Side-chain replacements in a nanobody against the polymeric immunoglobulin receptor

The target is an Ig-like V-type domain of the rat polymeric immunoglobulin receptor: NDTHVYTKDIGRTVTIECRFKEGNAHSKKSLCKKRGEACEVVIDSTEYVDPSYKDRAILFMKGTSRDIFYVNISHLIPSDAGLYVCQAGEGPSADKNNADLQV

The starting nanobody, numbered sequentially along its chain: QLQLVESGGGLVQAGGSLRLSCTASGSTNDMGWFRQGPGKEREFVAVIYESGGTTYYVDSVKGRFTISRDNAKNTLYLQMNSLKSEDTAVYYCAASDPGVNLLKYWGKGTRVTVSS

Every structure and binding effect described here is computed, not measured.

What happens with Y56->P and N101->S? In the starting nanobody, our first reference, Y56 rests against target T13 and N72, while N101 hydrogen-bonds to the target backbone at A57 and L59.

Result: Computed binding goes down. The mutant has no reliable pose, so its contacts cannot show which replacement is responsible.

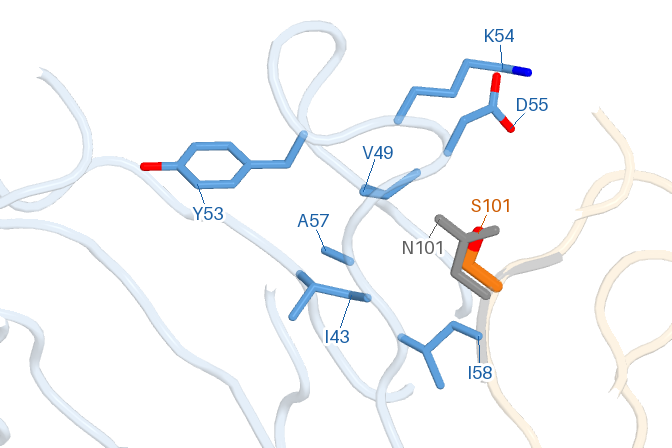
N101->S, with the old side chain in gray, the new one in orange and target residues, including K54, A57 and I58, in blue. Here and below, any dashes link polar atoms that lie close in one sampled model; the text goes by what most predictions agree on, which may be fewer bonds.

What if Y56->D alone replaces the ring lying against target T13 and N72?

Result: The mutant is predicted to bind better and becomes the reference. D56 hydrogen-bonds to target T13 and S74, and nanobody Y49 also gains a bond to S74. A short polar side chain probably suits these two strand hydroxyls better than a bulky ring.

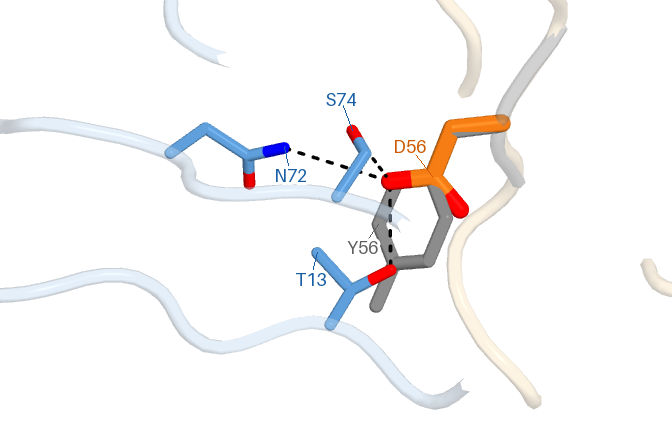
Y56->D near target T13, N72 and S74, with the old binder overlaid on the new pose.

How do V100->L and L103->Y fare together? V100 touches target E47, while L103 lies against target I58 and pairs backbones with L59.

Result: By the model, this mutant is far less likely to bind. It cannot be placed with confidence, though crowding by either larger side chain is one possibility.

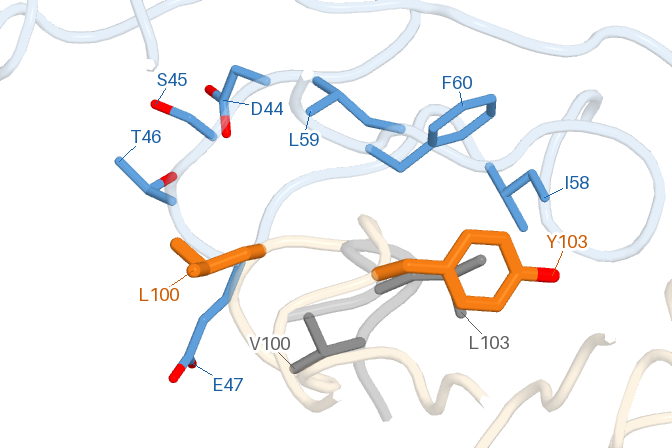
V100->L and L103->Y overlaid on the earlier pose, near target E47, I58 and L59.

What about Y49->A with L103->T? Y49 contacts target D55, R56 and I58 and hydrogen-bonds to S74 and the R56 backbone. L103 also leans on target I58.

Result: Computed binding falls sharply, and no dependable pose emerges. Both replacements shrink side chains that cover target I58, so either could contribute.

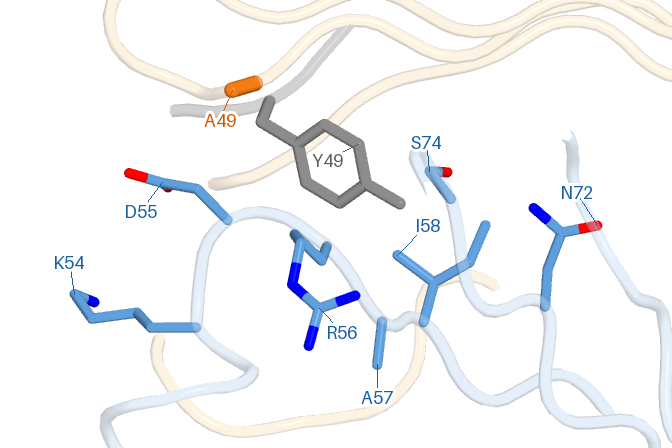
Y49->A overlaid on the earlier pose, near target D55, R56, I58 and S74.

What does Y49->T do by itself, keeping a hydroxyl but removing the ring beside target D55, R56 and I58?

Result: We should expect a much weaker binder. The model finds no convincing arrangement, and threonine is probably too short to span the patch that tyrosine covers.

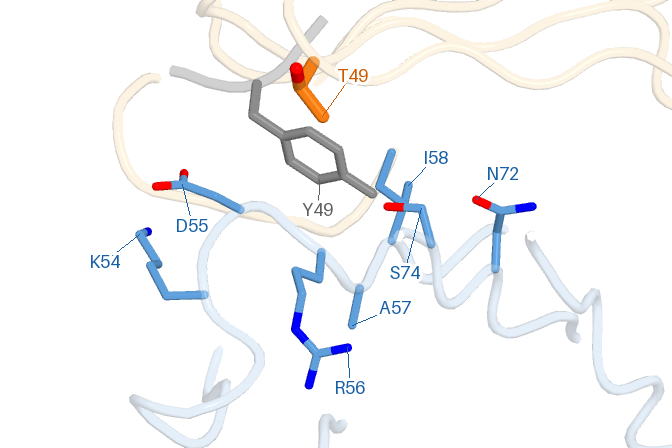
Y49->T with target D55, R56, I58 and S74.

What comes of T54->S and V100->S? T54 only grazes target D55 and H75, and V100 sits against target E47.

Result: Computed binding goes up, and both serines join the reference. S54 remains a light contact, while S100 forms a hydrogen bond to target E47. A hydroxyl plausibly suits that acidic loop residue better than valine does, although the two replacements are not tested separately.

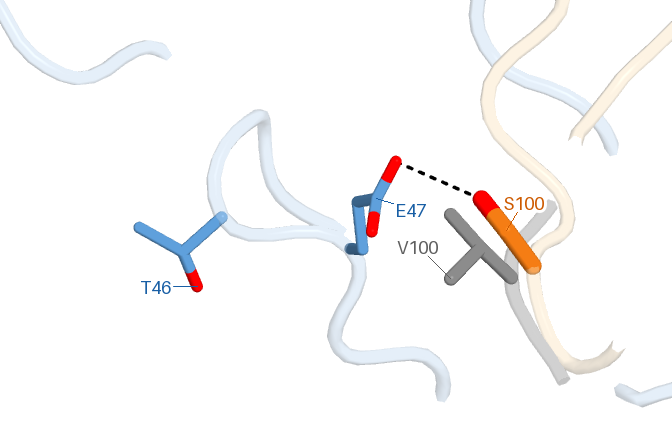
V100->S beside target T46 and E47.

How does the complex respond to D56->A and L102->K? D56 hydrogen-bonds to target T13 and S74, and L102 nestles against target E47 and L59.

Result: The pair is predicted to destabilize the complex greatly. A56 loses both hydrogen bonds, and K102 only brushes target S45 and L59. Lost polar contacts, lost packing or both may explain the drop.

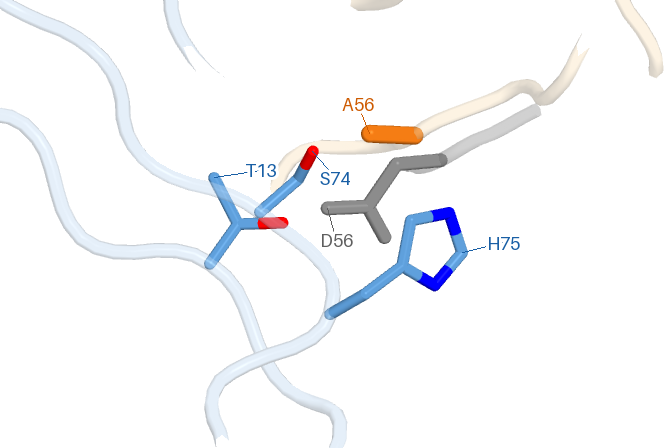
D56->A with target T13, S74 and H75.

And E50->R with D56->E? E50 has no lasting contact with the target, whereas D56 bridges target T13 and S74.

Result: This mutant is predicted to bind far worse. E56 bonds to target T13 and H75, and target S74 loses its hydrogen bonds to nanobody positions 49 and 56. The longer acid may overshoot, but the charge reversal at 50 could matter too.

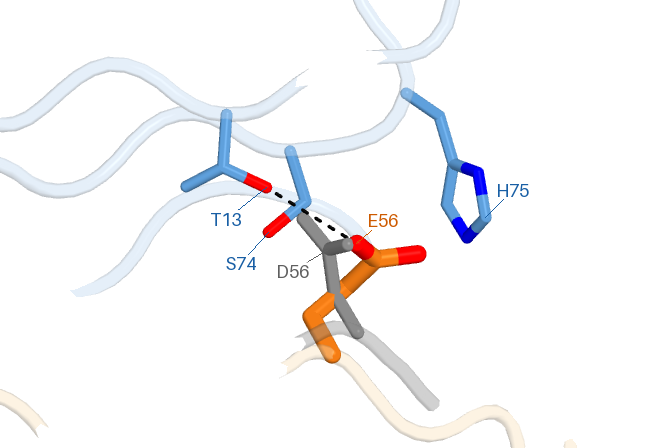
D56->E with target T13, S74 and H75.

What if the same positions take E50->G and D56->S? Again, only D56 has steady partners, target T13 and S74.

Result: The model rates the mutant more likely to bind, making it the new reference. S56 keeps both hydrogen bonds, suggesting that this site needs no negative charge. G50 makes no steady contact, so the contacts leave any contribution from it unexplained.

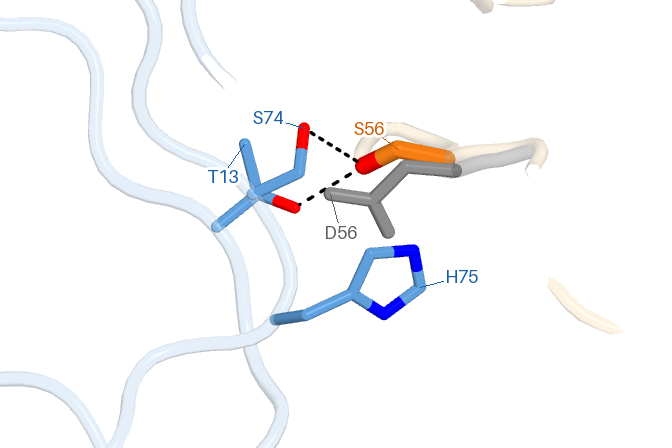
D56->S with target T13, S74 and H75.

Where do S56->I and L102->V lead? S56 bonds to target T13 and S74, and L102 contacts target E47 and L59.

Result: Computed binding drops steeply. V102 keeps the same partners, but I56 scarcely reaches its neighbors and has no hydroxyl to offer them. The missing hydrogen bonds are a likely cause, though the shorter valine may share the blame.

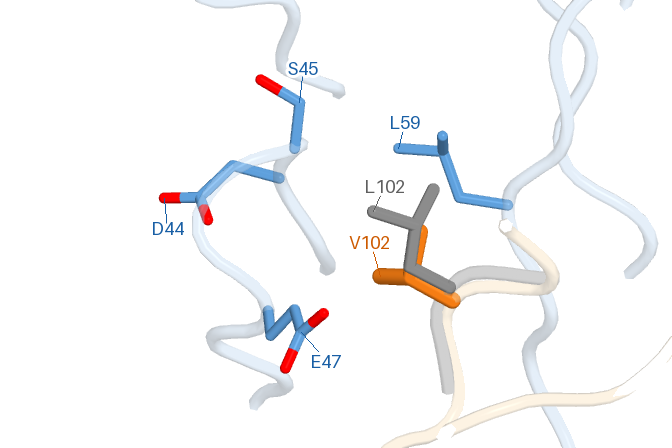
L102->V near target S45, E47 and L59.

What follows from S56->Y and K104->V? They replace the serine bonded to target T13 and S74 and the lysine that forms a salt bridge with target E47.

Result: The mutant is expected to be a far weaker binder. Its pose changes, with Y56 against target D55, I58 and S74 and bonded to N72, and V104 against target M61. Bulk at 56 and the lost salt bridge are both plausible reasons.

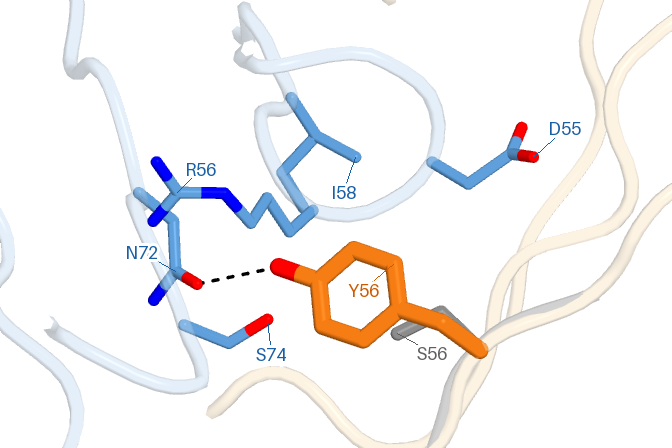
S56->Y near target D55, I58, N72 and S74, with the old binder overlaid on the new pose.

What is the effect of N101->I and L102->I? N101 touches target I58 and hydrogen-bonds to the backbone of K54, A57 and L59. L102 lies on target E47 and L59.

Result: Binding is predicted to be much worse. I101 keeps the backbone pairing with target L59 but turns toward I43, E47 and V49, while I102 trades target L59 for S45. Losing the asparagine amide probably hurts, though its effect is not isolated.

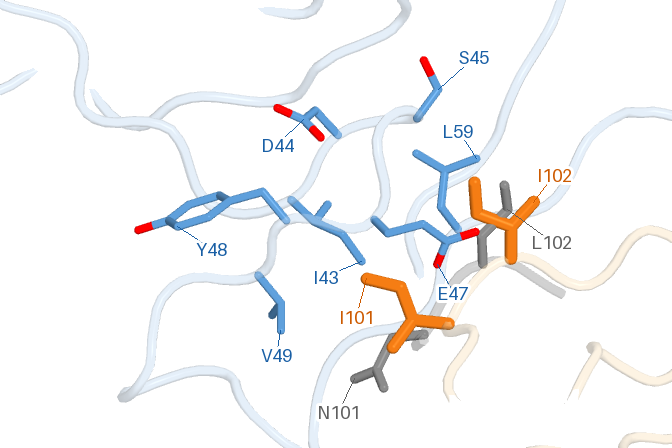
N101->I and L102->I among target I43, S45, E47, V49 and L59.

How does L103->Y behave alone? The leucine sits against target I58, its backbone paired with target L59.

Result: This replacement is predicted to strongly destabilize the complex. Y103 adds contacts with target F60 and M61, but the nanobody moves and its Y49 loses hold of target R56. The larger ring seems to gain local contacts at the expense of the wider fit.

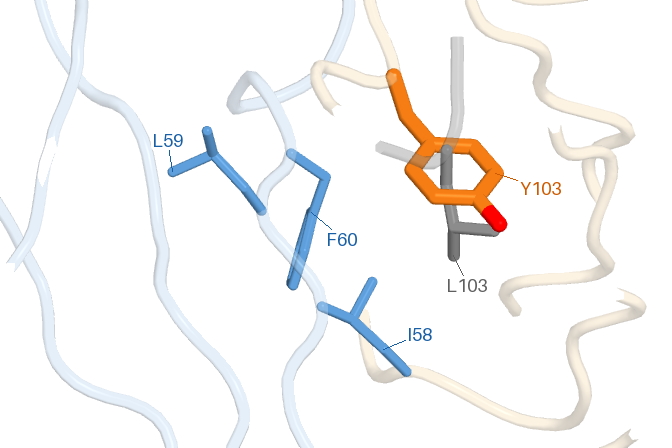
L103->Y beside target I58, L59 and F60.

What do D30->L and S54->P bring? D30 touches target I58, and S54 hydrogen-bonds to the backbone of target D55.

Result: Binding becomes much less likely, by the model. L30 still meets target I58, but P54 touches D55 without the hydrogen bond, and nanobody Y49 loses target S74. Proline may distort its loop, although an effect of L30 cannot be excluded.

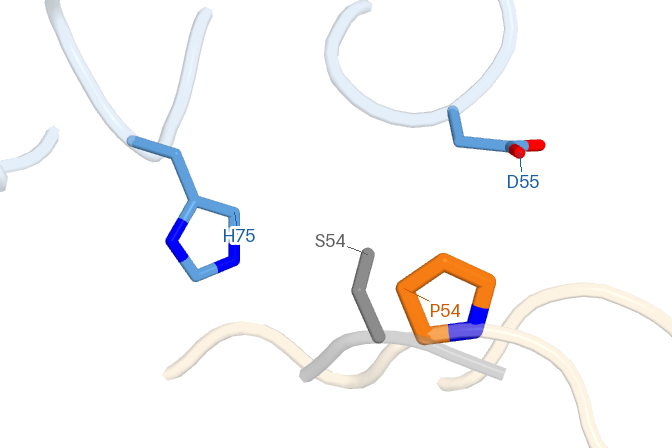
S54->P beside target D55 and H75.

Does S51->T matter, at a position that lightly brushes target K54 and D55?

Result: Computed binding is essentially unchanged, and the reference keeps S51. T51 has no persistent target contact, which probably explains the tolerance, even though nanobody Y49 loses its bond to the target A57 backbone.

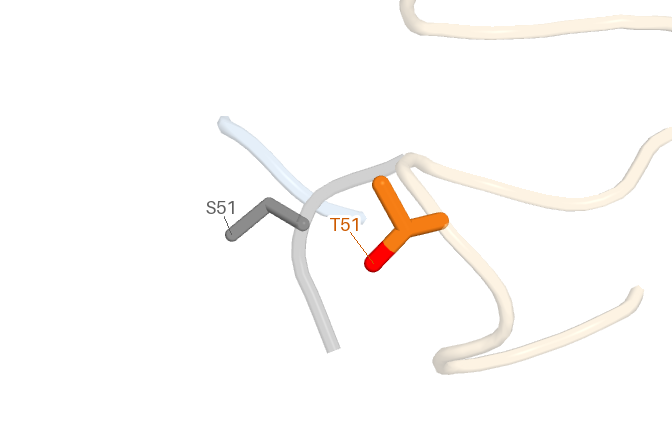
S51->T with the old binder overlaid on the new pose and no target residue near enough to draw.

What about D30->K with Y49->I? D30 contacts target I58, while Y49 covers target D55 through I58 and S74, hydrogen-bonding to S74 and the backbone of R56 and A57.

Result: A much weaker binder is expected. The nanobody settles differently, I49 touches only target D55, and K30 skims target I43 and A57. Losing the tyrosine's network is the likely problem, with the lysine's share unknown.

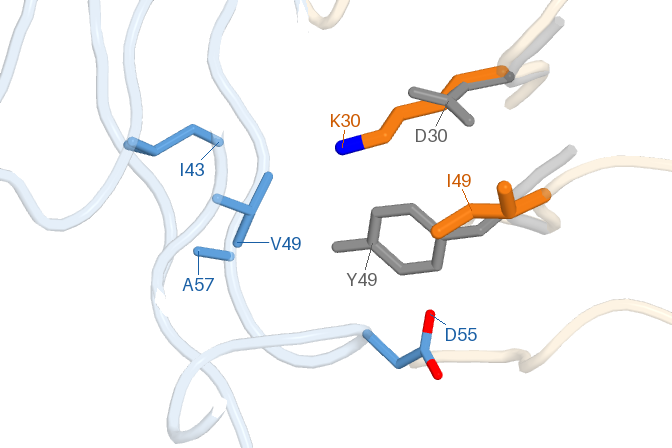
D30->K and Y49->I near target I43, D55 and A57, with the old binder overlaid on the new pose.

How do Y49->L and N101->L compare with the reference? Both original side chains hydrogen-bond to the target backbone between K54 and A57.

Result: Computed binding goes down a long way. In an altered pose, L49 hardly meets target D55, and L101 lies against target I43 and E47, pairing backbones with S45 and T46. Leucine side chains cannot hydrogen-bond, which may let the nanobody slide.

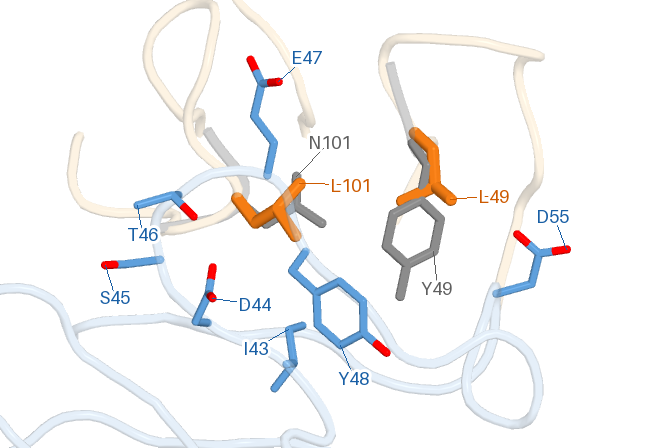
Y49->L and N101->L near target I43, E47 and D55, with the old binder overlaid on the new pose.

What happens when Y49->E puts an acid in place of the ring spanning target D55 through I58 and S74?

Result: The mutant is predicted to bind far worse and has no trustworthy pose. Glutamate lacks the ring's flat surface and may also be repelled by target D55.

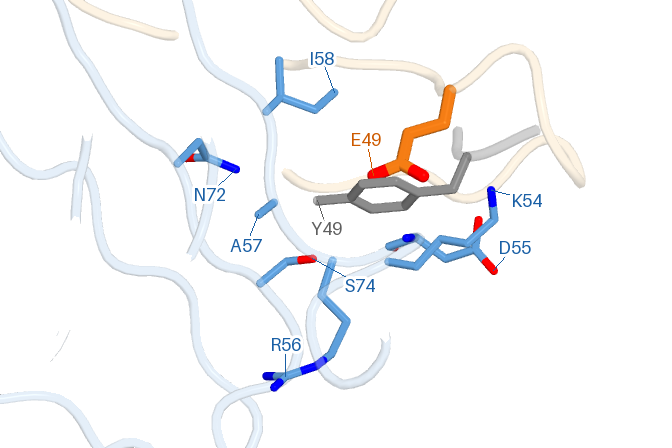
Y49->E with target D55, R56, I58 and S74.

The best design overall carries E50->G, T54->S, Y56->S and V100->S. It has a confidently modelled interface and is predicted to bind far better than the start: QLQLVESGGGLVQAGGSLRLSCTASGSTNDMGWFRQGPGKEREFVAVIYGSGGSTSYVDSVKGRFTISRDNAKNTLYLQMNSLKSEDTAVYYCAASDPGSNLLKYWGKGTRVTVSS

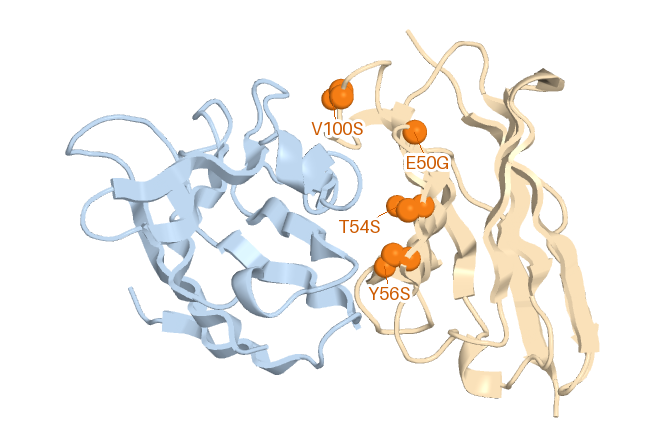
The final complex, with the target in pale blue, the binder in pale orange and side chains that differ from the start as orange spheres.

For this target, the predictions favor a binder built around the strand from target A57 to F60 and its neighboring loops. Nanobody position 49 wants tyrosine, which combines broad packing with hydrogen bonds. Position 103 prefers leucine to tyrosine, covering target I58 while its backbone pairs with L59. Nanobody N101 bonds to the target backbone, L102 rests on target E47 and L59, and K104 forms a salt bridge with E47. All three look worth keeping, though they are changed only in double mutants.

Around this core, the predictions favor small polar side chains. The clearest case is serine or aspartate at nanobody position 56, facing target T13 and S74. Serines at 54 and 100, near target D55 and E47, are favored as a pair, and position 51 tolerates threonine. The changes to avoid are removing the ring at 49, adding bulk at 56 or 103, and probably trading hydrogen-bonding side chains for hydrophobic ones.